User: How does this 75-residue minibinder sit on its target, a cadherin domain of human cadherin EGF LAG seven-pass G-type receptor 3?

Starting design: QRLRLLAFFPFKHFFKILKFLKNFLAENKVNAIFKADGITAKYKIEGDIVYQRIVDGDNELYGSMPKEDVEAFLQ

Target: TMKEYHLRLNEDAAVGTSVVSVTAVDRDANSAISYQITGGNTRNRFAISTQGGVGLVTLALPLDYKQERYFKLVLTASDRALHDHCYVHINITDANTHRPVF

The predicted pose of the binder on its target:
Amino acid sequence: TMKEYHLRLNEDAAVGTSVVSVTAVDRDANSAISYQITGGNTRNRFAISTQGGVGLVTLALPLDYKQERYFKLVLTASDRALHDHCYVHINITDANTHRPVF
Amino acid sequence: QRLRLLAFFPFKHFFKILKFLKNFLAENKVNAIFKADGITAKYKIEGDIVYQRIVDGDNELYGSMPKEDVEAFLQ
């Protein structure tokens, strides 16, 4: 669907790494928009903050491929009266998959 | 009247990607590639839908967005 996004992220991504930016389009100008992770954030690995009107999803705690290989985050944008959400499907890859061994 | 959430590229290149997208849409092209600092962002327009695939090393983001929402955001 148009509200579903897919992300592949290696388990050795550094804490603080930007994962995805989200923004909301509001056809009624001058609304203050807030962003929240409202689902799928198993063991609080990700965080979202608002910076310059943009919701920035970052890695807040280390990933472990053996513990979670997949997240379906629900990201929610809200103003005073309206809300919308999207789904971000995150597949975690094993650190060994991107380095061939000879 | 509707609030529409769009997912985009990691924040550190956010504004460069926005400028690229604005030019891409203005030029009526159907495909475009943006590259900077090891990041490749590929955009395709089919009908009223903008498809996005962004690769940053071993990391990848992809999805689709209504073209009208992208245009409204970039205005």
């Amino acid at each position: 669907t148009m509200k579903e996004y897919h992300l592949r992220l290696n388990e050795d991504a550094a804490v603080g790494t930007s994962v995805v930016s989200v923004t909301a389009v509001d056809r009624d100008a001058n609304s203050a928009i807030s962003y929240q992770i409202t689902g799928g954030n198993t063991r609080n690995r990700f965080a979202i903050s608002t910076q310059g009107g943009v919701g920035l999803v970052t890695l807040a705690l280390p990933l472990d491929y053996k513990q979670e290989r997949y997240f379906k985050l629900v990201l929610t944008a809200s103003d005073r009266a309206l809300h919308d959400h999207c789904y971000v499907h995150i597949n975690i890859t094993d650190a060994n998959t991107h380095r061939p061994v000879f | 009247q509707r609030l529409r959430l769009l997912a985009f590229f990691p924040f550190k290149h956010f504004f460069k990607i926005l400028k690229f997208l604005k030019n891409f849409l203005a030029e009526n092209k159907v495909n475009a590639i943006f590259k900077a600092d090891g990041i490749t962002a590929k955009y395709k327009i089919e009908g009223d839908i903008v498809y996005q695939r962004i690769v940053d090393g071993d990391n990848e983001l992809y999805g689709s967005m209504p073209k009208e929402d992208v245009e409204a955001f970039l205005q």

Advisor: All structures and outcomes here are computed predictions, not measurements. The binder's first strand pairs with the target backbone from S21 to V25, and its fifth strand with target H6 and R8. Binder L3 and L5 settle against a largely hydrophobic surface.

User: The first round mutates this template with L5→W and E60→I. What happens?

Advisor: L5 rests against target V22, L75 and C86, while E60 forms a salt bridge with target R8. The variant is a poorer predicted binder. Tryptophan reaches additional residues but may crowd the site, and isoleucine gives up the salt bridge.

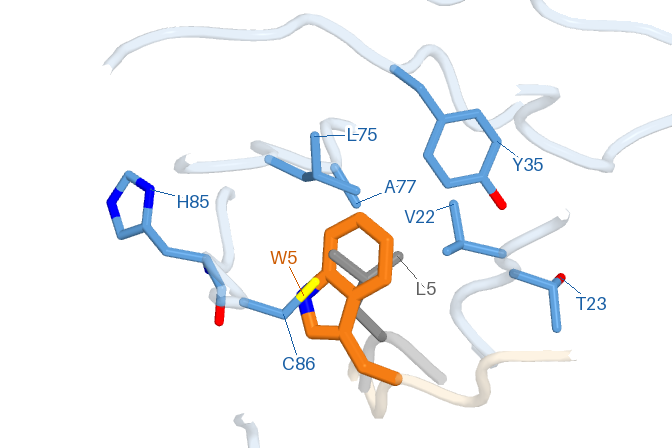
L5→W near target V22, L75 and C86, with the old side chain gray, the new one orange and target residues blue. Only one of the repeated predictions is pictured each time, with dashes for its possible hydrogen bonds; the text counts only contacts that most of the models share.

User: What about R2→E with A72→M?

Advisor: Both residues only graze target V25. Predicted binding is about unchanged, so the template stays. E2 gains a salt bridge to target R27, and M72 meets target V25 and R27, apparently to little net effect.

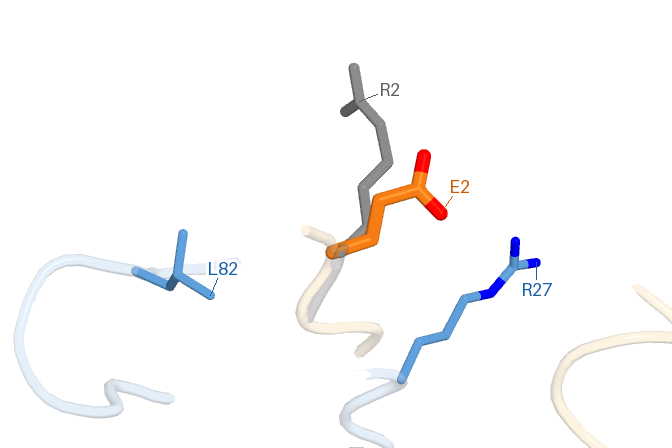
R2→E beside target R27 and L82.

User: And L3→H with M65→F?

Advisor: L3 nestles among target A24, I33, A77 and L82, and M65 lies on target Y5. The modelled interaction gets weaker. Histidine hydrogen-bonds to target D79 but leaves A77, while phenylalanine trades target Y5 for K3. Either change may sacrifice hydrophobic packing.

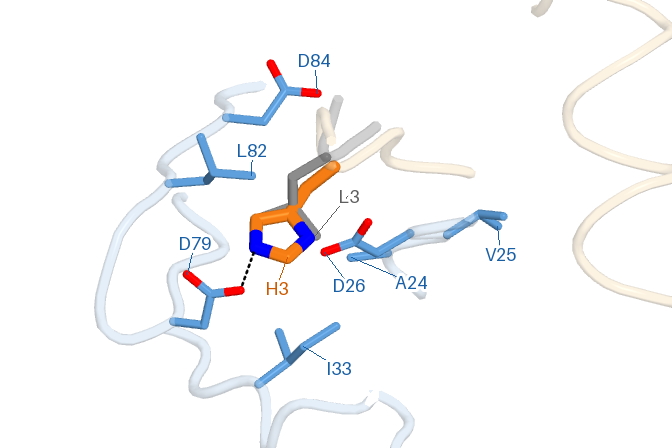
L3→H among target A24, I33, D79 and L82.

User: How do Y62→T and F73→Y fare?

Advisor: Y62 leans on target H6 and pairs with its backbone, while F73 covers target T23 and V25. The pair is computed to be favorable and enters the template. T62 keeps just the backbone bond, Y73 keeps the same neighbors, and binder F9 gains a backbone bond to target S21. Better strand pairing may be the reason.

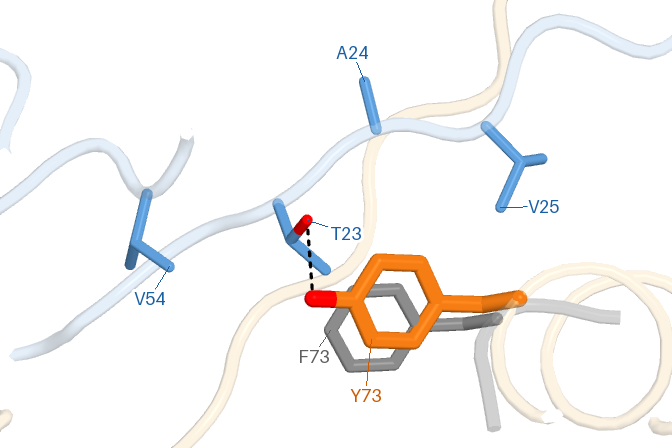
F73→Y beside target T23 and V25.

User: What do R2→K and T62→E do?

Advisor: R2 skims target V25 through R27, and T62 pairs with target H6. This combination is computed to be unfavorable. K2 stays peripheral, while E62 forms a salt bridge with target R8 but loses its backbone pairing, as does binder F9. The charge pair probably cannot replace those bonds.

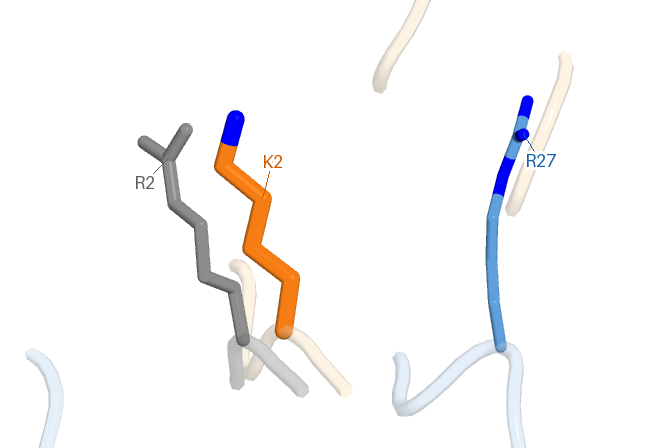
R2→K near target R27.

User: Suppose the mutations are A7→T and F8→L?

Advisor: A7 touches target Y5, and F8 lies on target T23 while pairing with S21. The modelled interaction holds about level, leaving the template in place. T7 adds target V20 and V22, while L8 keeps the backbone bond but releases target T23, so gains and losses may cancel.

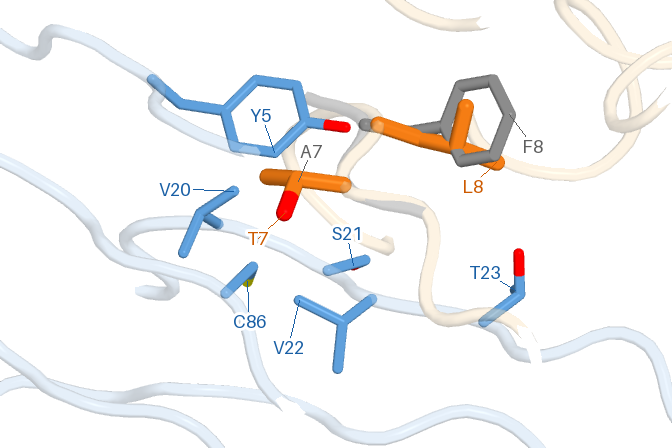
A7→T and F8→L near target Y5, V20, V22 and T23.

User: What comes of L5→K with P10→A?

Advisor: L5 sits against target V22, L75 and C86, and P10 brushes target S18 through S21. The result is a poorer predicted binder. The binder shifts, putting K5 near the likewise positive target R27 and A10 on target Y5. The cost of burying lysine's charge plausibly drives the move.

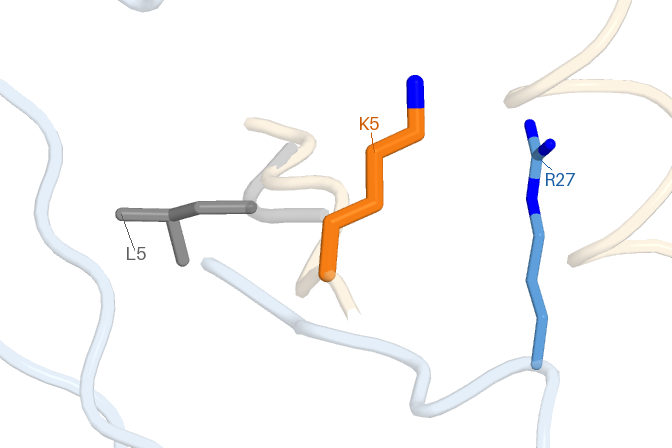
L5→K near target R27, with the template overlaid on the variant's pose.

User: And N59→M with L61→G?

Advisor: N59 touches target L9 and hydrogen-bonds to N10's backbone, while L61 contacts target L7 and V20. The modelled interaction gets stronger, and both mutations carry forward. M59 spans target L7 and L9, and G61 makes little contact. Binder F9 loses its bond to target S21 but now lies against target Y5 and V20, perhaps using space the leucine vacates.

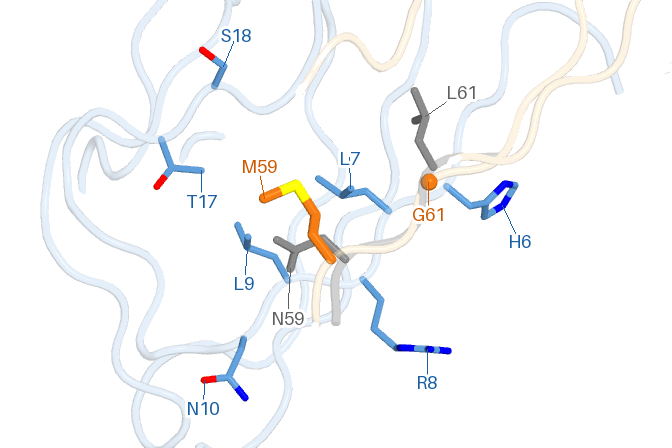
N59→M and L61→G along target L7, L9 and N10.

User: How about V30→E and D58→K?

Advisor: V30 has no lasting target contact, and D58 lightly touches target R8 and N10. The variant is a far poorer predicted binder. It has no reliable placement, so contacts cannot explain the result. Repulsion from target R8 or a disturbed binder fold is possible.

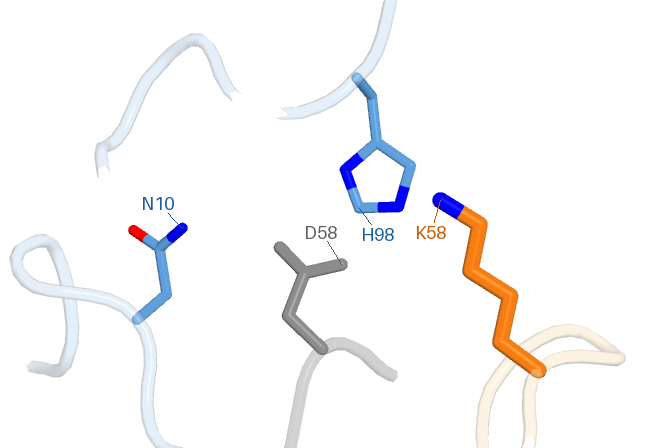
D58→K near target N10 and H98, overlaid on the template's pose.

User: What happens with R4→M and S64→Y?

Advisor: R4 pairs with the backbone of target V25, and S64 grazes the target's N-terminal end. The round is computed to be strongly unfavorable. M4 keeps the pairing and adds packing there, while Y64 remains marginal. Some packing elsewhere rearranges, but the contacts leave so large a drop unexplained.

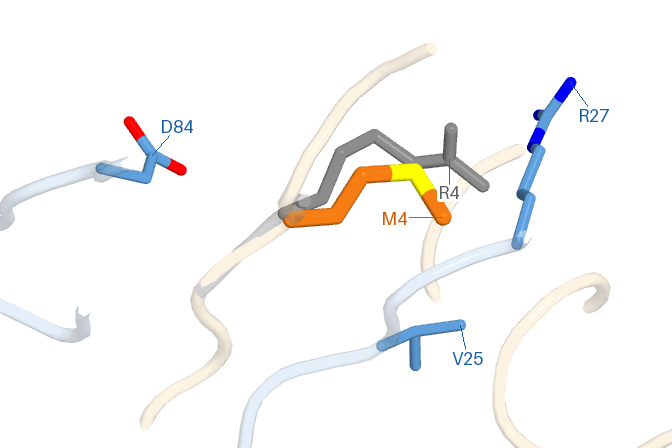
R4→M beside target V25 and R27.

User: And P10→F with D58→N?

Advisor: P10 scarcely reaches target S21, and D58 skims target R8 and N10. This is a far better predicted binder and becomes the template. F10 presses against target L7 and V19 and makes backbone hydrogen bonds with V19 and S21, while N58 stays marginal. Replacing proline supplies both a backbone NH and a larger hydrophobic surface, a likely benefit, though neither mutation is tested alone.

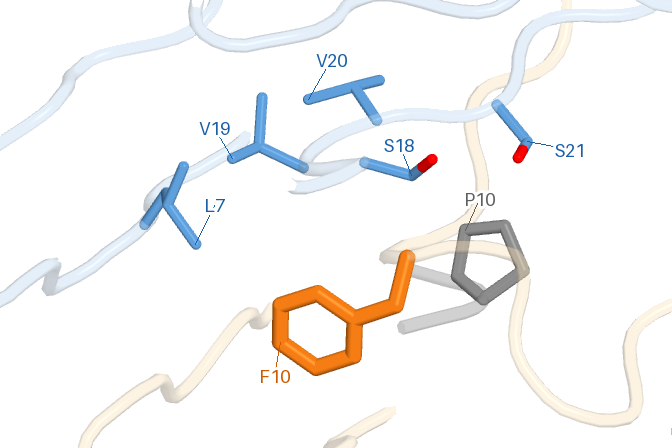
P10→F among target L7, V19 and S21.

User: What about F8→T and D69→I?

Advisor: F8 pairs with target S21, and D69 brushes target V25. The modelled interaction gets much weaker. Both replacements keep those contacts, though binder F10 loses its bond to target S21 and binder E60 its packing against target R8. The cause may be indirect and remains unclear.

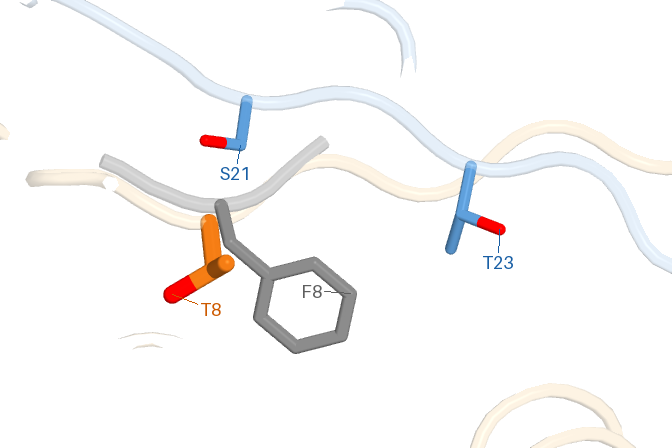
F8→T beside target S21 and T23.

User: How does a round with N58→Y and D69→V go?

Advisor: N58 sits at the fringe of target R8 and N10, and D69 at that of target V25. The pair is computed to be highly unfavorable. Y58 gains target L9, A13 and T17, and V69 closes on target V25, but binder F10 leaves target L7. The new contacts may displace better ones, or D69 may matter to the binder itself.

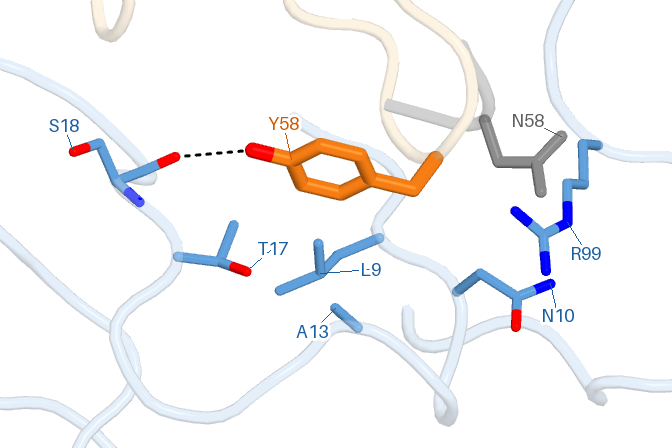
N58→Y near target L9, N10, A13 and T17.

User: And L3→Q with M59→Y?

Advisor: L3 occupies the patch around target A24, I33 and A77, while M59 touches target L9 and T17. A much poorer predicted binder results, with no dependable pose to inspect. Glutamine may be too polar for that patch, although tyrosine's bulk could also contribute.

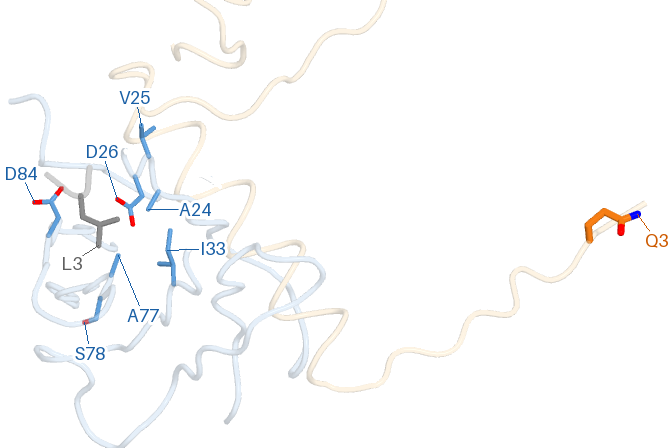
L3→Q near target A24, I33 and A77, overlaid on the template's pose.

User: What do L5→V and F11→L change?

Advisor: L5 contacts target V22, A77 and C86, and F11 rests on target L56. The modelled interaction becomes far weaker. V5 no longer reaches target V22, L11 makes no stable contact, and binder F10 loses target L7 and V19. The smaller side chains probably fall short of their partners.

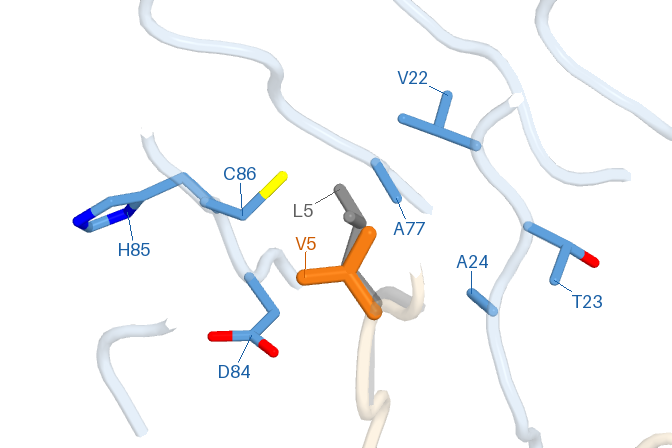
L5→V among target V22, A77, D84 and C86.

User: And M59→R with Y73→W?

Advisor: M59 lies on target L9 and T17, and Y73 on target T23. These mutations are computed to be very unfavorable. R59 hydrogen-bonds to target T17 and S18, and W73 spreads over target T23 through V25. Binder E60 and M65 lose their packing on target R8 and Y5, which suggests a disturbed fifth strand.

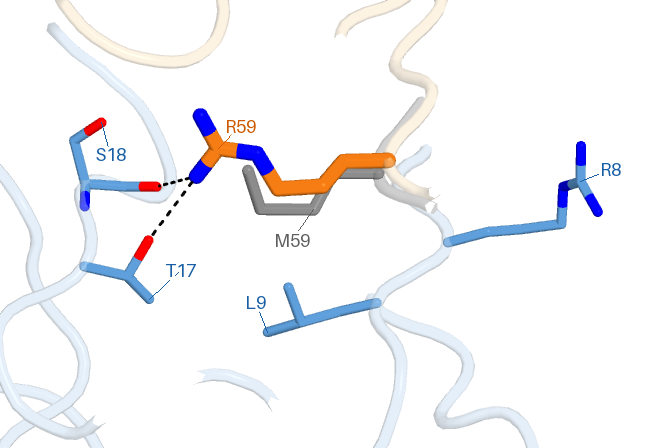
M59→R near target L9, T17 and S18.

User: Which design is best overall?

Advisor: The template carrying P10→F, D58→N, N59→M, L61→G, Y62→T and F73→Y is a far better predicted binder than the start, with a confidently modelled interface.

Its sequence: QRLRLLAFFFFKHFFKILKFLKNFLAENKVNAIFKADGITAKYKIEGDIVYQRIVDGNMEGTGSMPKEDVEAYLQ

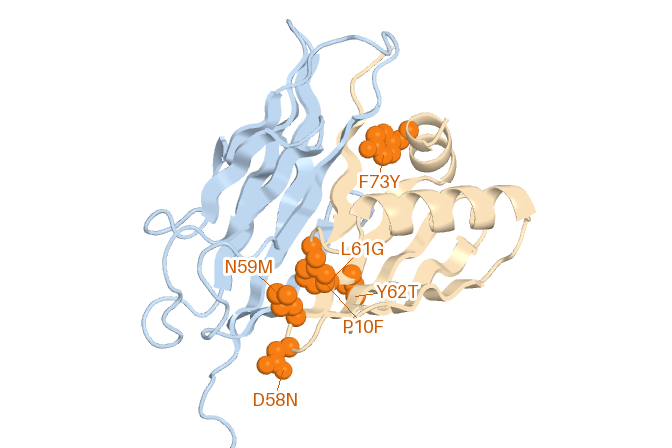
The whole complex, with the target pale blue, the binder pale orange and side chains that differ from the start as orange spheres.

User: What does this target want from a binder?

Advisor: The predictions favor backbone pairing along both target edges, V19 to V25 and H6 to R8, supported by fitted hydrophobic side chains. On the binder, that means leucine at 3 and 5, phenylalanine at 9 through 11, and methionine at 59. They also favor small residues at 61 and 62, with E60 facing target R8. Because the mutations come in pairs, these individual preferences are inferences.

The predictions argue against polar residues at binder position 3, a larger, smaller or charged residue at 5, and arginine or tyrosine at 59. Lysine or tyrosine at 58 and hydrophobic replacements for D69 also appear only in much poorer predicted binders. An added salt bridge or extra packing is no guarantee of improvement, especially when existing strand pairing or hydrophobic contacts give way.